The target is a bacterial ThiS family protein.

Target sequence: MLLKIFLSSTLRKYYPGYESLVGIEYPVDGEISVATLIRTLKLPQERIKIVMVNGAHASLEDILKGDERVALFPPVGGG

Starting binder sequence: HPEIYMATILLLQRMAADPDPAVQRVVEEAEREFIPILLEILRGFSALKLLRFLRRVRRRYRRRVKHPDPRIIRAFNRIIRRLQ

Structure prediction before any mutation:
Amino acid sequence: MLLKIFLSSTLRKYYPGYESLVGIEYPVDGEISVATLIRTLKLPQERIKIVMVNGAHASLEDILKGDERVALFPPVGGG
Amino acid sequence: HPEIYMATILLLQRMAADPDPAVQRVVEEAEREFIPILLEILRGFSALKLLRFLRRVRRRYRRRVKHPDPRIIRAFNRIIRRLQ
């Protein structure tokens, strides 16, 4: 199964080679938590405040089946 | 409206793929403005804030981009229609 991860602009610097049209295509064999995904992608968890899974708000503890679109956003604040 | 939120996210990502600096600035502004709207989703905000946001980003895109992609304009129009 293939997760597709989309990063807000300020998070893209933490993933070299990020391409906005396709996102990060992450193959997964079985289930993975949102927190484990973030760690595996080497993204700074403290810079991620909003997680959207298929357009719905999700938490770090939520389990991904492996076919979702995951969008990650930084904290609210000045740019 | 998870499908509408996802469609909005994907539209902004599609625009971000355009290397035109004017498009990049529109997307950067839009992504900053979208974060508070997403937080208000958790608090039960009305569709009106998202509708106003989408109209604002579409207007910026049309005014600031020399050759706006009509497929992008149509994508905005489809999402906006679903909110009206």

Every structure and binding effect we discuss comes from computer prediction, not from measurement.

## Candidate 1: position 2

We begin with P2L, in the binder's first helix, where proline rests against the target's Gly55 and Ala56. Predicted binding is sharply reduced, and no reliable bound arrangement emerges. Leucine may be too bulky so close to this loop.

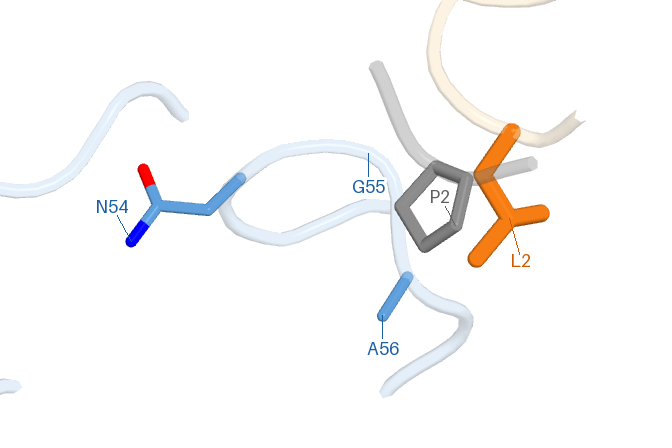
P2L beside target Gly55 and Ala56, with the old side chain gray, the new one orange and target residues blue. Throughout, dashed lines are the polar contacts of just the one model drawn; a bond that most other predictions lack is treated as absent in the text.

## Candidate 2: position 9

Next is I9M, also in the first helix. Isoleucine sits on a hydrophobic patch formed by the target's Met52, Ala71 and Phe73. Predicted affinity falls steeply, and the binder's placement becomes uncertain. Methionine is hydrophobic too, so the patch probably needs isoleucine's compact, branched shape.

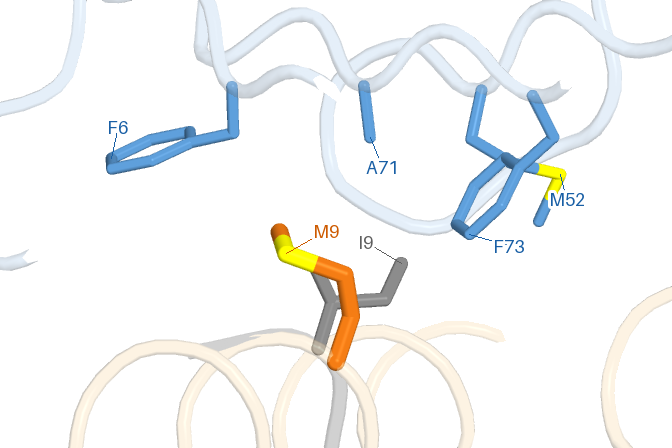
I9M with target Met52, Ala71 and Phe73.

## Candidate 3: position 31

E31K takes us to the second helix, where glutamate hydrogen-bonds to the target's Ser9 and forms a salt bridge with its Arg12. This candidate scores far below the starting design, with no dependable pose. Reversing the charge likely turns attraction to that arginine into repulsion.

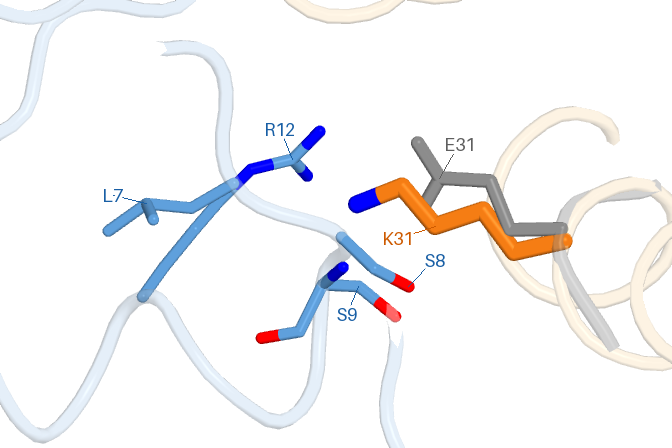
E31K, overlaid on the earlier design's pose, near target Ser9 and Arg12.

## Candidate 4: position 17

What about A17T, at a first-helix alanine touching the target's Leu21? It is predicted to diminish binding greatly. Threonine reaches both Ser20 and Leu21 on the target, but binder Gln13 loses its hydrogen bond to target Arg12, and binder Arg14 leaves Leu21. The added bulk may nudge the helix out of place.

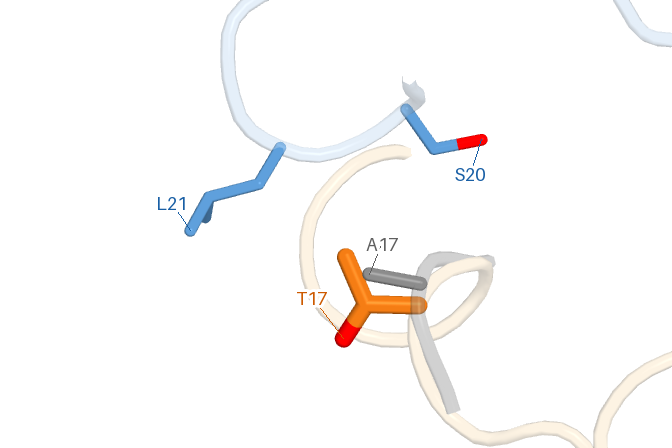
A17T beside target Ser20 and Leu21.

## Candidate 5: position 9

With I9K, we return to the isoleucine over target Met52, Ala71 and Phe73. Predicted affinity decreases sharply, and the complex cannot be modelled with confidence. Beyond losing the branched shape, this replacement probably pays for burying a charge.

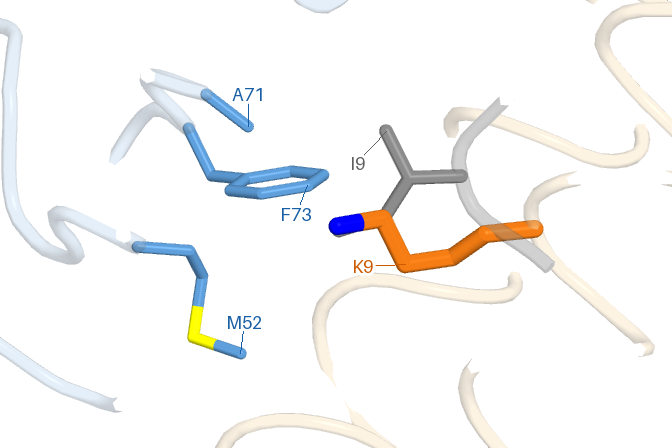
I9K with target Met52, Ala71 and Phe73.

## Candidate 6: positions 6 and 10

Now we pair M6K and L10I in the first helix. Methionine touches the target's Asn54, Gly55 and Arg69, while leucine touches its Phe6 and Arg69. Predicted binding is much reduced, leaving no trustworthy pose. Lysine might repel Arg69, or isoleucine might fit poorly; we cannot separate the two.

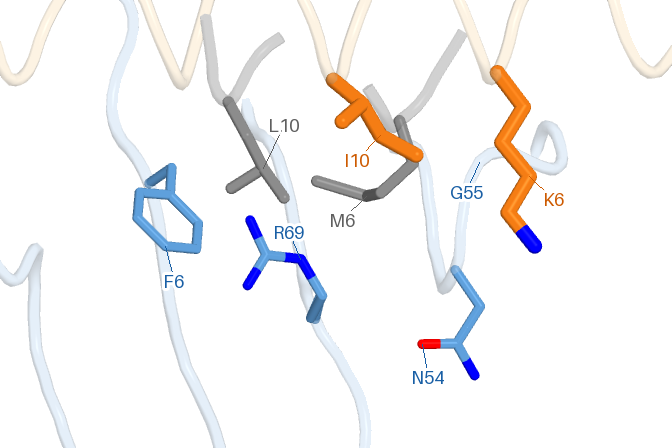
M6K and L10I among target Phe6, Asn54, Gly55 and Arg69.

## Candidate 7: positions 13 and 17

Here Q13A comes with A17S. The glutamine lies against target Phe6 and hydrogen-bonds to Arg12, Tyr18 and the backbone of Leu7; the alanine touches target Leu21. The pair scores far below the starting design. The new residues still meet Phe6 and Leu21, but the glutamine's hydrogen bonds are gone. That is a plausible cause, though serine may contribute.

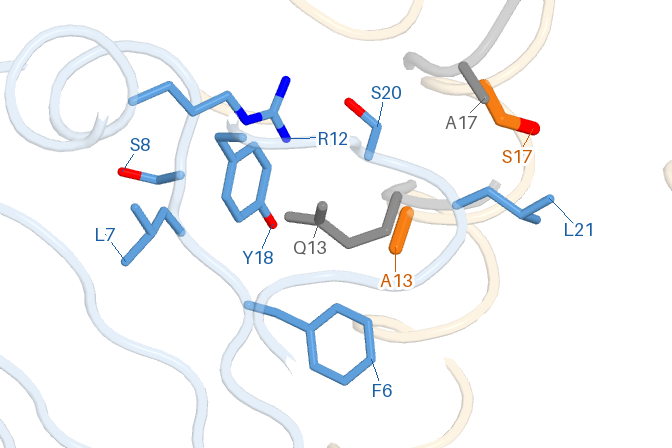
Q13A and A17S with target Phe6, Leu7, Arg12, Tyr18 and Leu21.

## Candidate 8: positions 9 and 31

I9F and E31H change the isoleucine on the target's hydrophobic patch and the glutamate bonded to target Ser9 and Arg12. Predicted affinity falls a long way, and we get no convincing pose. The phenyl ring may crowd the patch, and histidine lacks the salt bridge's negative charge. Either could be responsible.

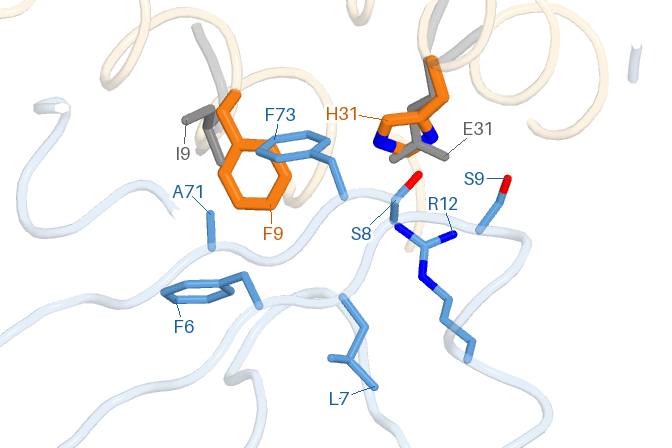
I9F and E31H, overlaid on the earlier design's pose, near target Ser9, Arg12, Ala71 and Phe73.

## Candidate 9: positions 2 and 42

P2N replaces the proline against target Gly55 and Ala56, and L42R replaces a second-helix leucine against target His57. Predicted affinity rises greatly, making this the best design so far, and we carry both replacements forward.

Asparagine keeps the proline's contacts, while arginine both lies against His57 and hydrogen-bonds to it. Elsewhere, binder Pro36 meets target Val76, and binder Tyr5 leaves target Met52. A polar partner may suit the histidine, but neither replacement is tested alone.

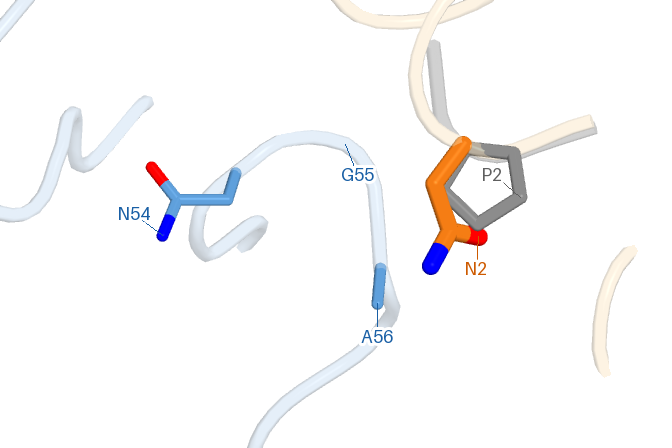
P2N beside target Asn54, Gly55 and Ala56.

## Candidate 10: positions 2 and 9

On that new base, N2S changes the asparagine by target Gly55 and Ala56, and I9Y changes the isoleucine on the hydrophobic patch. Predicted binding is heavily reduced.

Serine keeps the loop contacts. Tyrosine touches target Phe6, Ala71 and Phe73 and hydrogen-bonds to Ser8, but gives up Met52. Binder Pro36 and Arg42 also lose packing. Earlier results at position 9 make tyrosine the likelier culprit, without proving it.

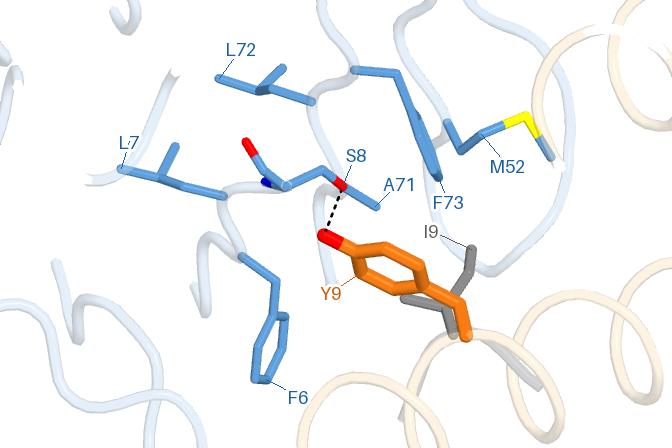
I9Y with target Phe6, Ser8, Met52, Ala71 and Phe73.

## Candidate 11: positions 13 and 35

Consider Q13Y with I35Y. The glutamine contacts target Phe6, Leu7 and Tyr18, and this second-helix isoleucine rests on target Phe73, Pro74 and Val76. The candidate scores far below the best design so far, and its binding mode is unresolved. Either large ring could overfill its site.

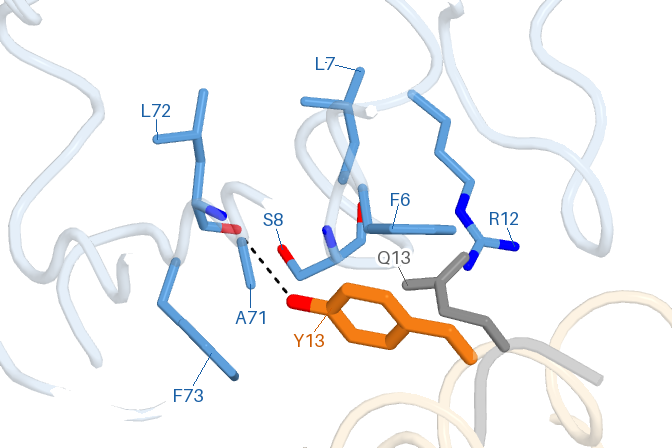
Q13Y near target Phe6, Leu7, Ser8 and Arg12.

## Candidate 12: position 32

R32E reverses the charge of a second-helix residue with no persistent target contact. Predicted binding is essentially unchanged, so we keep arginine. Glutamate hydrogen-bonds to the backbone of target Gly77, while binder Tyr5 and Leu39 pick up target Met52 and Lys49, respectively. A bond at this probably exposed edge may gain little over bonding to water.

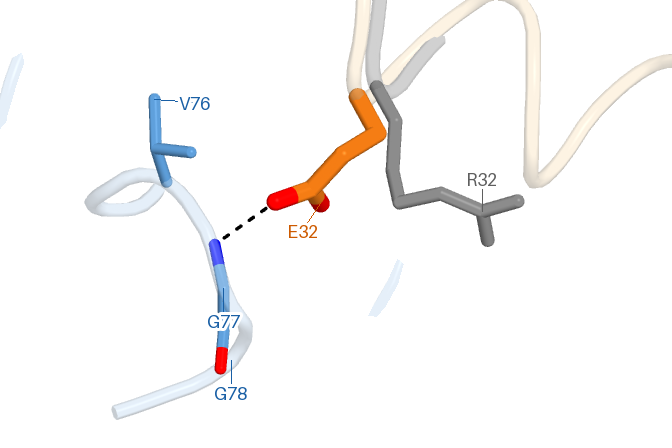
R32E beside target Val76, Gly77 and Gly78.

## Candidate 13: positions 2 and 16

N2D changes the asparagine at target Gly55 and Ala56, and A16Q enlarges a first-helix alanine that only grazes target Arg12 and Ser20. Predicted affinity stays about level, and neither is retained.

Aspartate preserves the loop contacts. Glutamine packs against Arg12 and Ser20 and hydrogen-bonds to Arg12 and the target's Leu7 backbone, but binder Glu31 loses its salt bridge. The gains and loss may cancel.

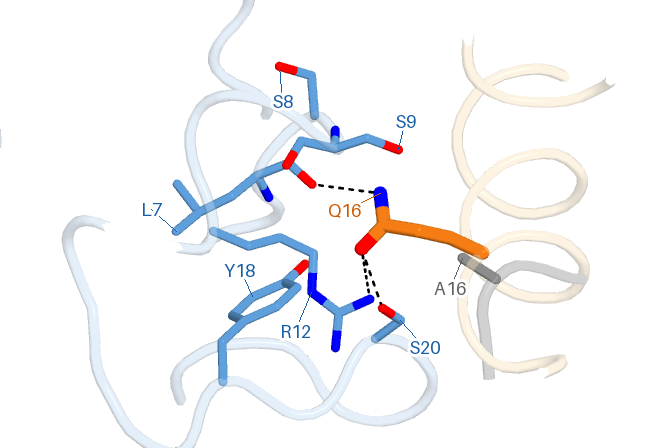
A16Q with target Leu7, Arg12 and Ser20.

## Candidate 14: position 39

L39I rearranges a second-helix side chain resting on target Ile50. Predicted binding is about the same, and leucine stays. Isoleucine holds that contact, and binder Tyr5 regains target Met52. Either hydrophobic shape seems to serve here.

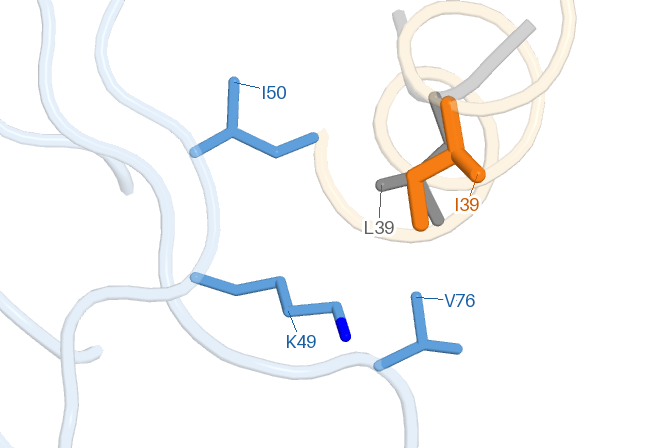
L39I near target Lys49, Ile50 and Val76.

## Candidate 15: position 41

I41S shrinks a second-helix residue that just brushes target Met52 and His57. It is predicted to boost binding, and this becomes the best design so far.

Serine hydrogen-bonds to His57. Binder Leu39 now touches target Lys49, and binder Arg42 bonds to that lysine's backbone, although binder Pro36 leaves target Val76. A small polar group likely suits the histidine and lets the helix settle.

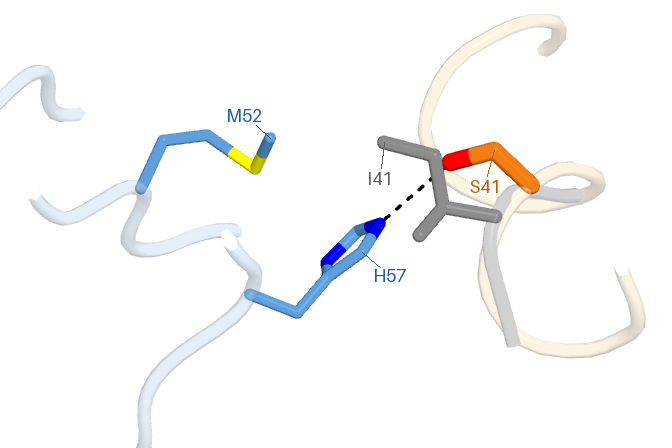
I41S with target Met52 and His57.

## Candidate 16: position 34

F34K replaces a second-helix ring lying against the target's Phe73. Predicted affinity decreases steeply. Lysine still reaches Phe73, and binder Ala17 regains target Leu21. However, the binder's Ile35, Leu38 and Gln13 lose the target's Phe73, Met52 and Ser20, respectively. The ring probably supports a hydrophobic cluster that a flexible, charged chain cannot.

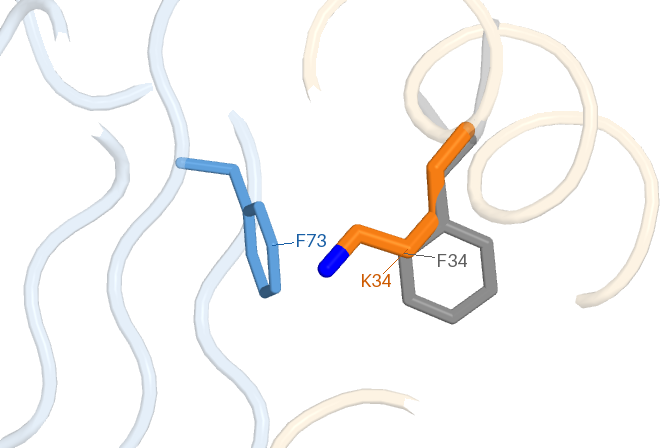
F34K beside target Phe73.

## Candidate 17: positions 6 and 13

M6D changes the methionine against target Asn54, Gly55 and Arg69. Alongside it, Q13M changes the glutamine that touches target Phe6 and Ser20 and bonds to Leu7 and Tyr18. This scores far below the best design so far.

Aspartate forms a salt bridge with Arg69, but the new methionine keeps only Phe6. Among other shifts, binder Leu10 and Arg14 lose target Phe6 and Leu21. The salt bridge apparently cannot repay the lost hydrogen bonds and packing, though we cannot assign the cost to one replacement.

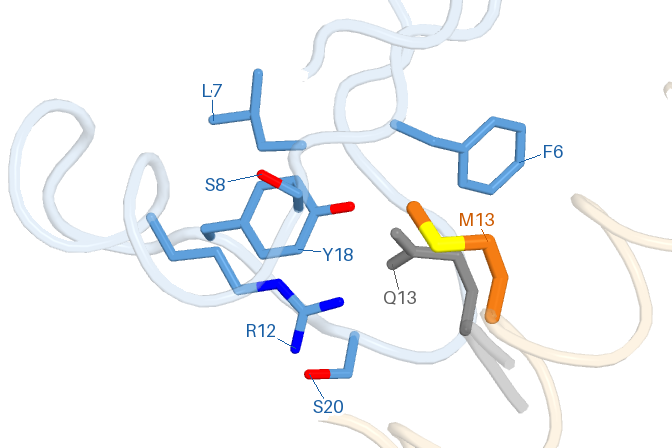
Q13M with target Phe6, Leu7, Tyr18 and Ser20.

The overall best is candidate 15, carrying P2N, I41S and L42R. It scores far above the starting design, with a confidently predicted interface.

Final binder sequence: HNEIYMATILLLQRMAADPDPAVQRVVEEAEREFIPILLESRRGFSALKLLRFLRRVRRRYRRRVKHPDPRIIRAFNRIIRRLQ

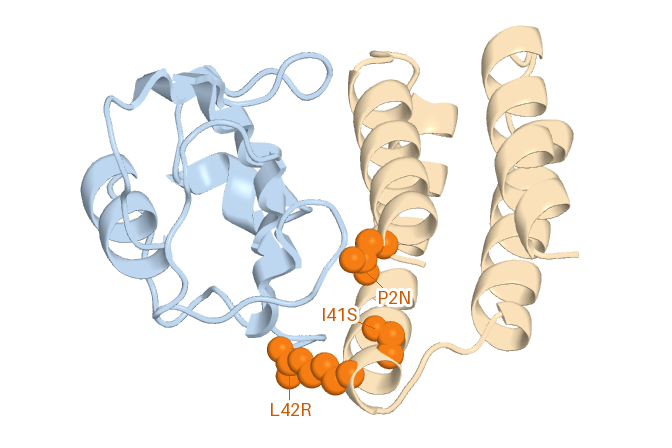
The whole final complex, with the target pale blue, the binder pale orange and side chains that differ from the start as orange spheres.

So what does this target want? The predictions favor a closely fitted hydrophobic center, with binder Ile9, Phe34, Ile35 and Leu38 covering the surface around target Met52 and Phe73. Position 9 appears to need isoleucine's shape and position 34 its ring, while position 39 accepts leucine or isoleucine.

Around that center, they favor specific polar partners: binder Glu31 for target Ser9 and Arg12, and binder Ser41 and Arg42 for target His57 and the Lys49 backbone. Keeping binder Gln13, Met6 and Leu10 also looks prudent, although these are only changed in pairs. Position 2 accommodates asparagine or aspartate, and position 17 does best as alanine.

The predictions argue against charge in the hydrophobic center, a positive residue facing target Arg12, and extra bulk at binder positions 2 and 17. And an added hydrogen bond or salt bridge is worth little in these models if it costs the contacts already holding the interface together.